# Editing a nanobody against a fungal peroxiredoxin

The target is a thioredoxin-dependent peroxiredoxin from Mucoromycota: MLNTTLRTLVARRSFHATARQNIKVGDALPSVQVQLSSPGETVNVRDLFGTSKKAILFGVPGAFTPGCSKTHLPGYIKAAESLKQSHGVDRIACVSVNDAFVMTAWGKDVQNDNDQVTLLADSKGELARAMDLAFDASGALGNHRFQRFAAILENGVVKQLFVEPDRTGLDVSLVENVKKHL

The starting binder is a nanobody (VHH): QVQLVESGGGLVQAGGSLRLSCAASGRTASKYSMGWFRQAPGKEREIVGAIFKKIGLTYYADSVRGRVTISRDYAQNTVYLQMNSLKPEDTAVYYCAALRLFSYDRDGVEVEVDYWGQGTQVTVSS

Co-folded model of the target and the binder:
Amino acid sequence: MLNTTLRTLVARRSFHATARQNIKVGDALPSVQVQLSSPGETVNVRDLFGTSKKAILFGVPGAFTPGCSKTHLPGYIKAAESLKQSHGVDRIACVSVNDAFVMTAWGKDVQNDNDQVTLLADSKGELARAMDLAFDASGALGNHRFQRFAAILENGVVKQLFVEPDRTGLDVSLVENVKKHL
Amino acid sequence: QVQLVESGGGLVQAGGSLRLSCAASGRTASKYSMGWFRQAPGKEREIVGAIFKKIGLTYYADSVRGRVTISRDYAQNTVYLQMNSLKPEDTAVYYCAALRLFSYDRDGVEVEVDYWGQGTQVTVSS
């Protein structure tokens, strides 16, 4: 069987540098590409959420780290069906500064078996920087990572934002708190 | 090795509807995002639309937007192209494709194909 490659390409605009700014309520998500299940599957995060009437995006300092693996992500996985059925949440996504292979393995490890939470890889930290939610985790994790946060989105616009005040804590960004504001 | 087999083509009157199916087989078939392409006589093959393997996000070319829907049955490993309000200009051979690369944003789409199906003819009479 012969493999045939046919490319369909659309001319892309040149990217212009934009001023860094703190993400806040009322902001649209930045226009940044993130990886899905592999580096070859990418989507602009603004477009991913732009068609969702109500969505949750949360971010973690790293895949496989204890708080992320034991508490943060599992909480949303367990609540996913209830959030969809009772609160109208049509997309729940978790983003981390990791590559897509790590995020895919992590999803298996935490038993995200039905893709209840969409896992997003911010492999270069571009989204974390564009949202001004990056912090220097070099000592523990070797690079800059996402501060722990959660955002409630409507059509890609931030309606509520919960950033952990100590950057990595397990409090305001957990599903138990976010659910109260849906 | 992935094999793709399209079905559901045929002759249909303008204004009609047709549903194409693409059965995917092989050990790695489920690991691909999928696309639909078409090639009219004397024209280049063009993308009709594509669907990510794990999320419900779809891309549709402007020429068919609003008239087609791509869906996926993961249990049967089958991708569908529902076409409505068909026009004579839709006459083409339609191909299913397994995508190694599928990158989507508001400015467009970029794809690379690892495997093609054999194609199925759709003919829309006036």

The site combines a target strand, Thr42 to Asn44, with nearby loops. The nanobody's third complementarity-determining region (CDR3) pairs with this strand through the backbones of Phe102 and Tyr104. In CDR2, Phe52 and Ile55 rest against target Leu36, while Lys54 forms a salt bridge with target Asp115.

Numbering is sequential along each chain and follows no antibody scheme. All structures and effects on binding are computed, not measured. Each mutant is compared with its parent, the best design so far.

## 1. Phenylalanine 102 to valine and serine 103 to aspartate

Changing phenylalanine 102 to valine and serine 103 to aspartate gives a predicted loss. Val102 keeps the backbone hydrogen bond to target Thr42 but loses that to Gly40. Asp103 retains serine's hydrogen bonds and adds a salt bridge to target Arg12. CDR2 gains some contacts, although Phe52 leaves target Leu36 and Glu41. Neither edit can be blamed individually.

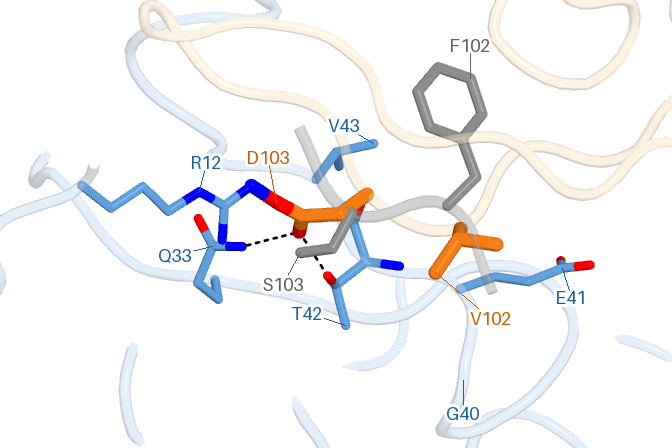
Phenylalanine 102 to valine and serine 103 to aspartate, with old side chains gray, new ones orange and target residues, including Arg12, Gly40 and Thr42, blue. The close-ups each come from a single predicted structure, whose polar contacts are dashed; the text follows the consensus of the predictions, so the two can differ.

## 2. Phenylalanine 102 to leucine

A large predicted loss follows from changing phenylalanine 102 to leucine. The parent's backbone bonds here to target Gly40 and Thr42, but the mutant cannot be placed reliably on the target, leaving no new contacts to interpret.

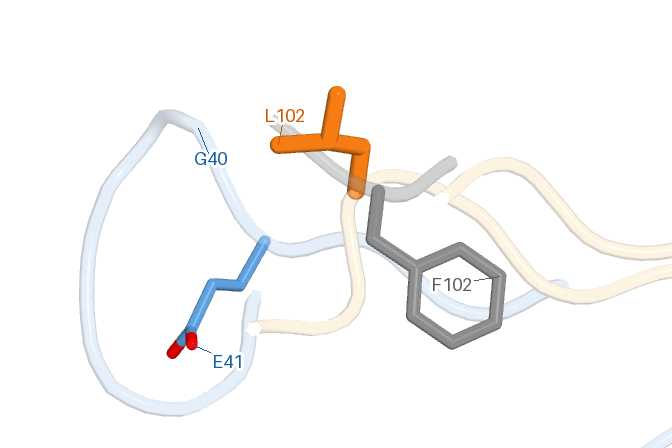
Phenylalanine 102 to leucine, with target Gly40 and Glu41.

## 3. Tyrosine 104 to lysine and aspartate 107 to leucine

Together, tyrosine 104 to lysine and aspartate 107 to leucine leave predicted binding about level. Lys104 preserves the backbone pairing with target Thr42 and Asn44 and adds a salt bridge to Asp47. However, binder Arg106 loses its hydrogen bond to that aspartate, and Leu107 gives up a marginal contact with target Arg13. These changes may offset one another.

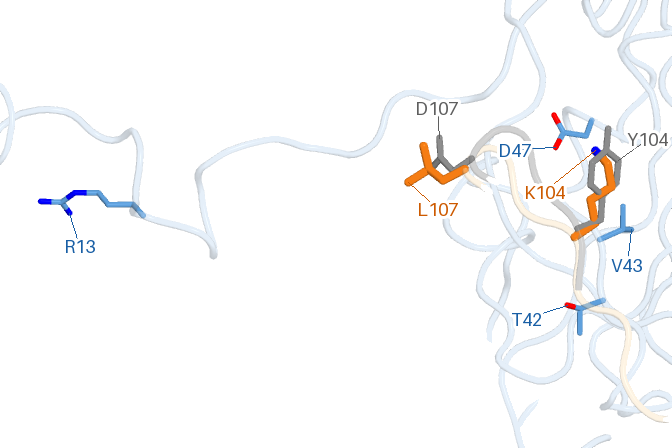
Tyrosine 104 to lysine and aspartate 107 to leucine, with target Arg13, Thr42 and Asp47.

## 4. Lysine 54 to glutamine

Editing lysine 54 to glutamine makes little predicted difference. The lysine lies against target Ser37 and pairs with Asp115, whereas the uncharged glutamine only grazes them. This CDR2 salt bridge appears dispensable here, perhaps because water competes for both charges.

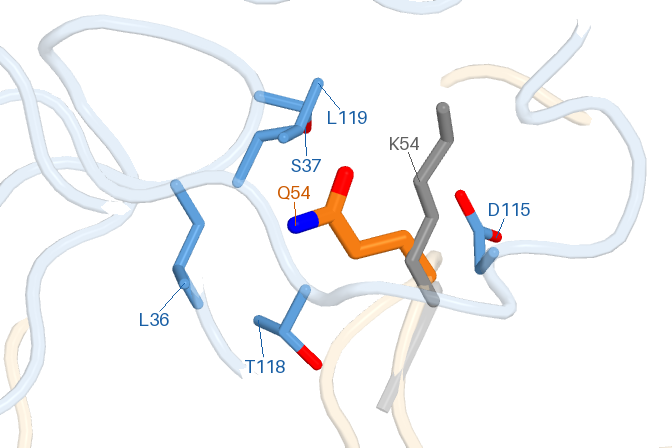
Lysine 54 to glutamine, with target Leu36, Ser37 and Asp115.

## 5. Valine 113 to phenylalanine

The prediction is essentially unchanged by valine 113 to phenylalanine. This CDR3 valine only brushes target Thr4, and the larger ring finds no lasting partner. Although the binder shifts, the position seems peripheral.

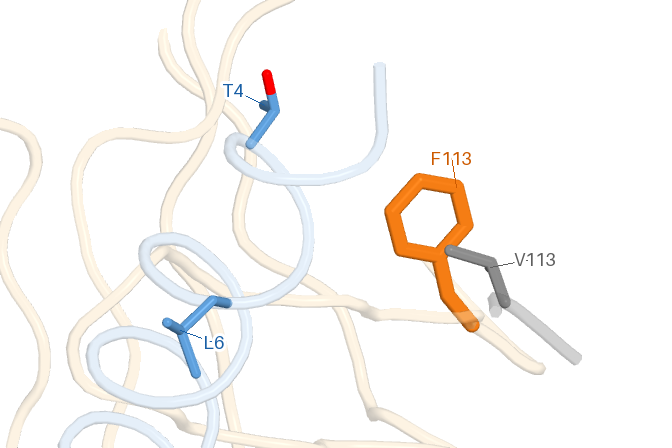
Valine 113 to phenylalanine, with target Thr4 and Leu6.

## 6. Glutamate 112 to leucine

Glutamate 112 to leucine yields neither a clear predicted gain nor a loss. Leucine turns a glancing CDR3 contact with target Thr5 into closer packing, but nonpolar contact at this spot near the target's N terminus apparently adds little.

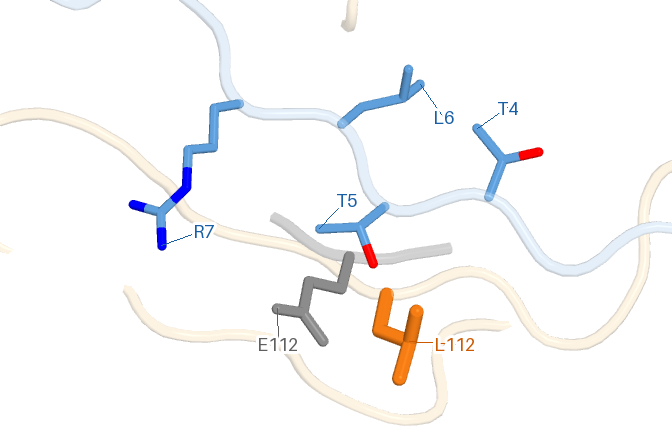
Glutamate 112 to leucine, with target Thr4 through Arg7.

## 7. Aspartate 107 to tryptophan

Changing aspartate 107 to tryptophan brings a predicted loss. Where aspartate scarcely reaches target Arg13, the bulky indole extends from CDR3 to lie against target His16. The added contact does not explain the loss, and it cautions against equating more packing with a better design.

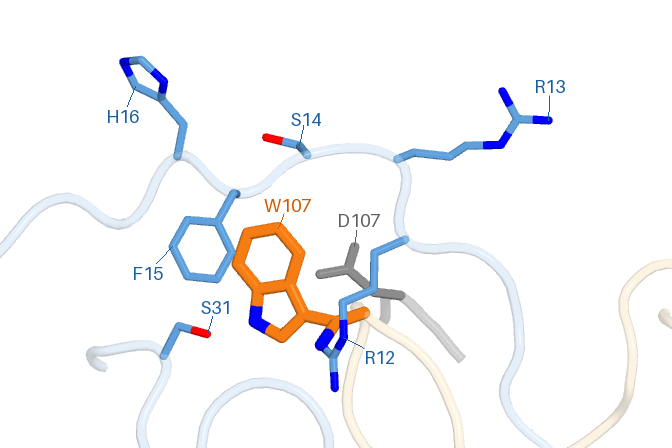
Aspartate 107 to tryptophan, with target residues including Arg13 and His16.

## 8. Glycine 56 to arginine and serine 103 to lysine

Glycine 56 to arginine with serine 103 to lysine produces a predicted gain, and this mutant becomes the parent. In CDR2, the glycine has no stable contact, whereas Arg56 bonds through its backbone to target Arg91, despite the like charge of target Lys84 nearby.

Lys103 gives up serine's hydrogen bonds to target Gln33 and Thr42. Its neighbours may compensate, since the Tyr104 backbone now bonds to target Gln33 and binder Asp105 to target Asn44. The two edits' contributions cannot be separated.

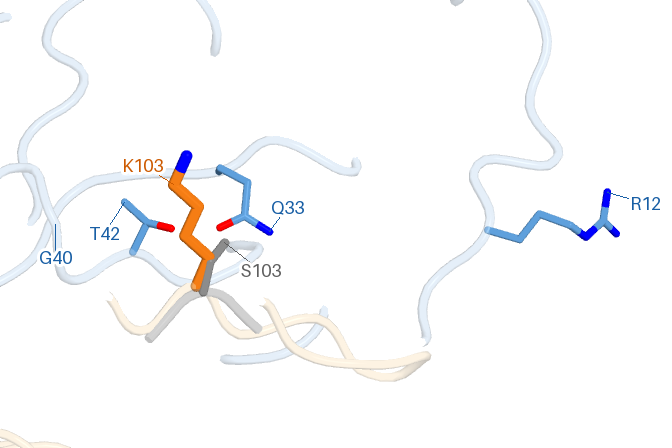
Serine 103 to lysine, with target Gln33, Gly40 and Thr42.

## 9. Phenylalanine 52 to tyrosine

The result of phenylalanine 52 to tyrosine is a predicted loss. The ring still meets target Leu36 and Glu41, and tyrosine adds hydrogen bonds to Ser37 and Glu41. However, binder Ser33 loses its bond to target Glu41, and binder Ile55 and Tyr104 also lose contacts. Accommodating the hydroxyl may cost more than its bonds return.

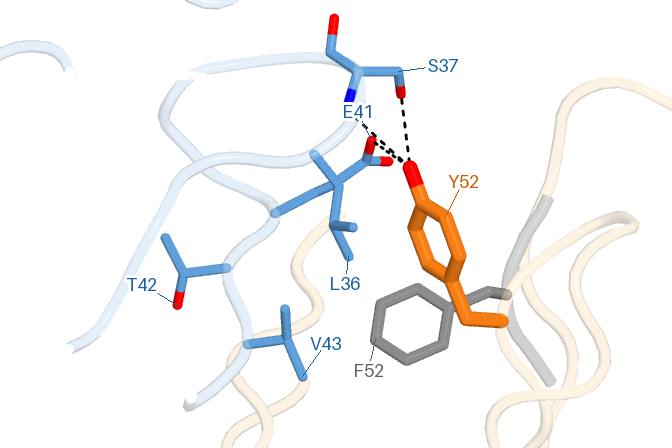
Phenylalanine 52 to tyrosine, with target Leu36, Ser37 and Glu41.

## 10. Phenylalanine 102 to leucine

In the parent carrying Arg56 and Lys103, phenylalanine 102 to leucine gives a predicted gain and is carried forward. Leu102 keeps the backbone bond to target Thr42, releases Gly40, and the binder moves. Its Ser33 and Phe52 lose their hold on the target's Leu36 and Glu41 patch. Instead, binder Lys54 hydrogen-bonds to target Ser37 and Thr118, and binder Ile55 settles against target Leu48.

The same edit causes a large predicted loss in mutant 2, so its effect depends on context. Arg56, Lys103 or both may support a placement that leucine alone cannot stabilise.

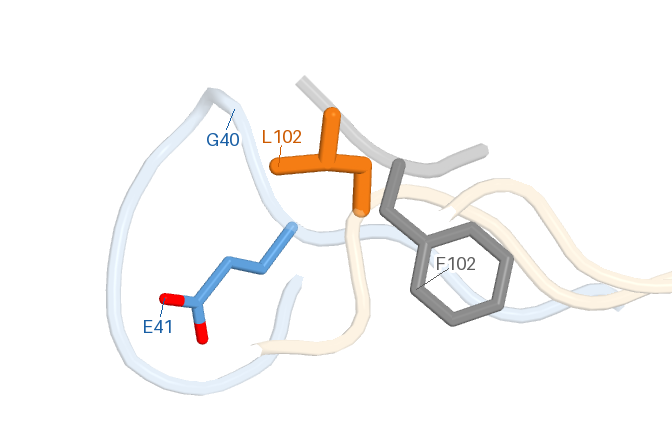
Phenylalanine 102 to leucine, with target Gly40 and Glu41.

## 11. Leucine 101 to valine

Shortening leucine 101 to valine leads to a predicted loss. This CDR3 leucine lightly contacts target Leu36 and Glu41, and valine is just as loosely associated with Glu41 and Thr42. The contacts offer no clear explanation, though valine's branching near the backbone could alter the loop's shape.

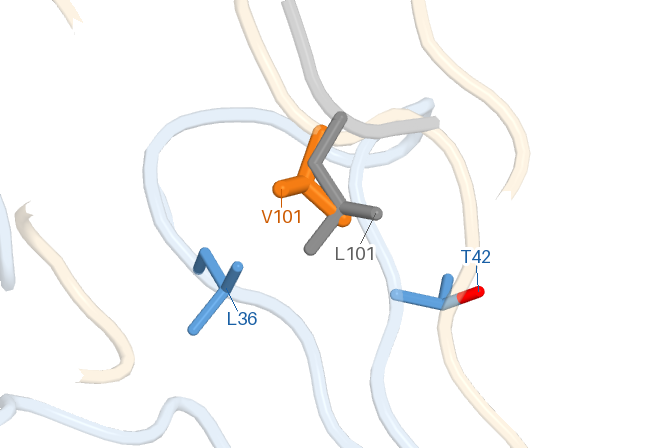
Leucine 101 to valine, with target Leu36 and Thr42.

## 12. Arginine 56 to tyrosine and leucine 101 to lysine

Combining arginine 56 to tyrosine with leucine 101 to lysine causes a large predicted loss. Arg56 bonds to target Arg91 and the backbones of Asn114 and Asp115, whereas Tyr56 merely skims Arg91. Lys101 hardly reaches target Gly40. The binder shifts, restoring the earlier contacts of its Ser33 and Phe52 and losing those that Lys54 and Ile55 acquire in mutant 10. Either edit, or both, could be responsible.

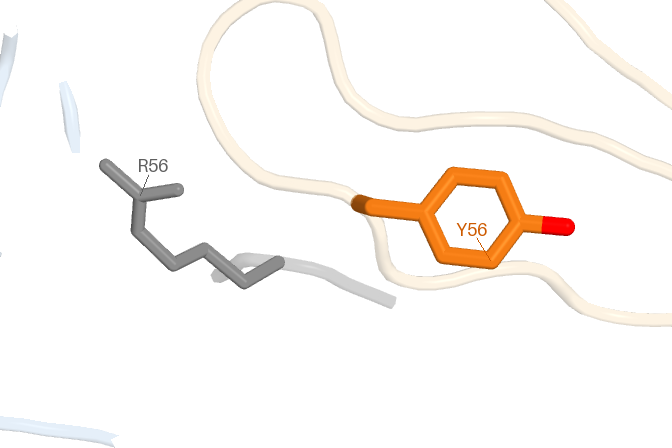
Arginine 56 to tyrosine, with the old binder overlaid on the new pose and no target residue near enough to draw.

## 13. Arginine 56 to asparagine

Predicted binding holds roughly steady with arginine 56 to asparagine. The pose changes, and Asn56 bonds to the backbone of target Asp90 in place of Asn114 and Asp115. Its own backbone bond to target Arg91 survives, suggesting that hydrogen bonding matters more here than positive charge. The parent retains arginine.

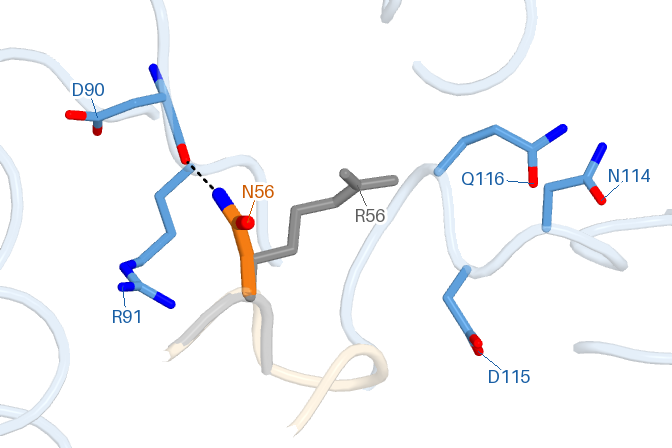
Arginine 56 to asparagine, with target Asp90, Arg91, Asn114 and Asp115.

## 14. Leucine 57 to histidine and leucine 101 to histidine

With leucine 57 to histidine and leucine 101 to histidine, the predicted loss is large. Position 57 in CDR2 moves from target Thr51 to Val43 and Leu48, while His101 meets target Gly40. The binder shifts, and its Lys54 and Ile55 lose the same contacts as in mutant 12.

A polar imidazole may suit the nonpolar Val43 and Leu48 of the target poorly. Alternatively, the cost may lie at position 101, since mutants 11 and 12 also replace that leucine and fare worse.

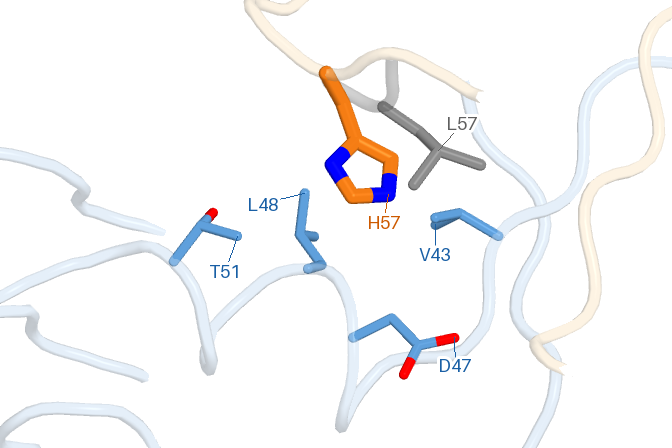
Leucine 57 to histidine, with the old binder overlaid on the new pose beside target Val43, Leu48 and Thr51.

## 15. Lysine 53 to asparagine

Lysine 53 to asparagine is about neutral in the prediction. A salt bridge from CDR2 to target Asp115 gives way to faint contact with Asn114 and Asp115. As in mutant 4, an individual charge pair with this aspartate seems to contribute little.

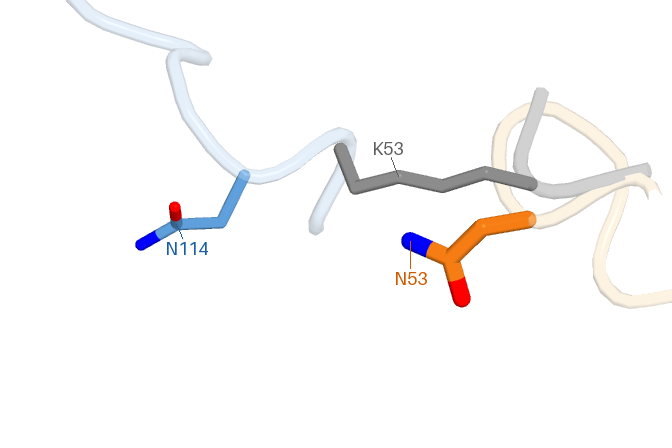
Lysine 53 to asparagine, with the old binder overlaid on the new pose beside target Asn114.

## 16. Isoleucine 55 to tyrosine

No appreciable predicted change accompanies isoleucine 55 to tyrosine. Isoleucine contacts target Leu36, Leu48 and Arg91, whereas tyrosine keeps Leu36 and reaches Asp115, Thr118 and Leu119. As the binder moves, its Ser33 and Phe52 regain contacts while Lys54 and Arg56 lose hydrogen bonds. A similar exchange accompanies large predicted losses in mutants 12 and 14, so tyrosine's new contacts may compensate here.

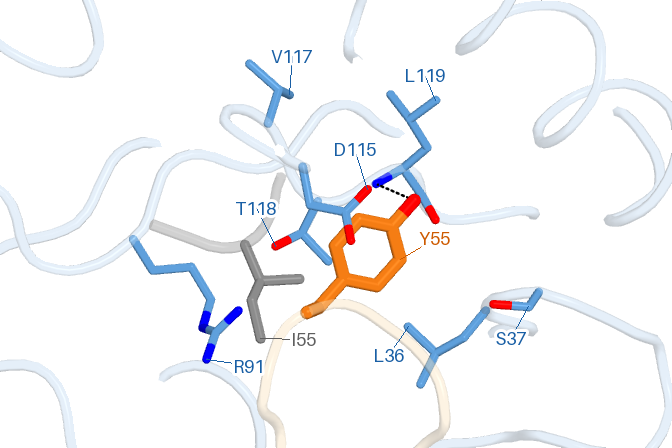
Isoleucine 55 to tyrosine, with target Leu36, Asp115, Thr118 and Leu119.

## What the target asks of a binder

The best design overall is mutant 10: QVQLVESGGGLVQAGGSLRLSCAASGRTASKYSMGWFRQAPGKEREIVGAIFKKIRLTYYADSVRGRVTISRDYAQNTVYLQMNSLKPEDTAVYYCAALRLLKYDRDGVEVEVDYWGQGTQVTVSS

It carries glycine 56 to arginine, phenylalanine 102 to leucine and serine 103 to lysine. Together these give a large predicted gain over the start, with an interface modelled at moderate confidence.

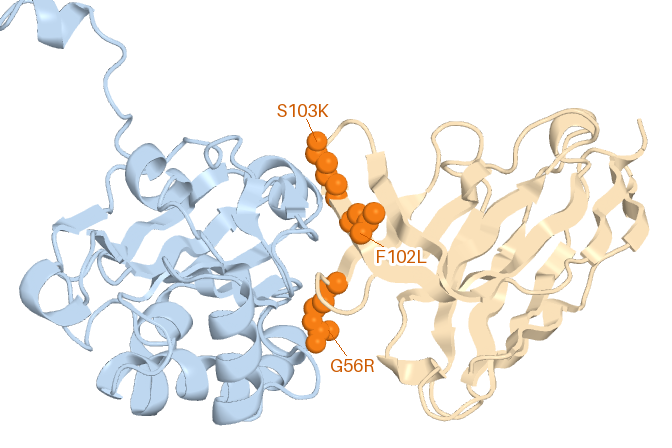
The final complex, with the target pale blue, the binder pale orange and side chains that differ from the start as orange spheres.

The predictions favor a binder anchored by two loops. In CDR3, positions 102 and 104 pair with the target backbone at Thr42 and Asn44, while Tyr104 covers target Val43, Asp47 and Leu48, and binder Arg106 also engages Asp47. Leucine is preferred at 101 despite its sparse contacts, and helps at 102 only when Arg56 and Lys103 accompany it.

In CDR2, the favored arrangement places a sizeable hydrophobic side chain at 55 against target Leu36, and leucine at 57 against target Thr51. Position 56 suits a hydrogen-bonding residue, arginine or asparagine, with its backbone bonded to target Arg91. Lysines 53 and 54 face target Asp115, but each is replaceable by a polar amide in the parent tested.

The predictions argue against tyrosine at 52, valine at 101 and tryptophan at 107, and strongly against the paired edits that put lysine or histidine at 101. Added salt bridges and peripheral packing bring no reliable predicted gain, so an edit is best judged by how both loops sit on the target afterwards.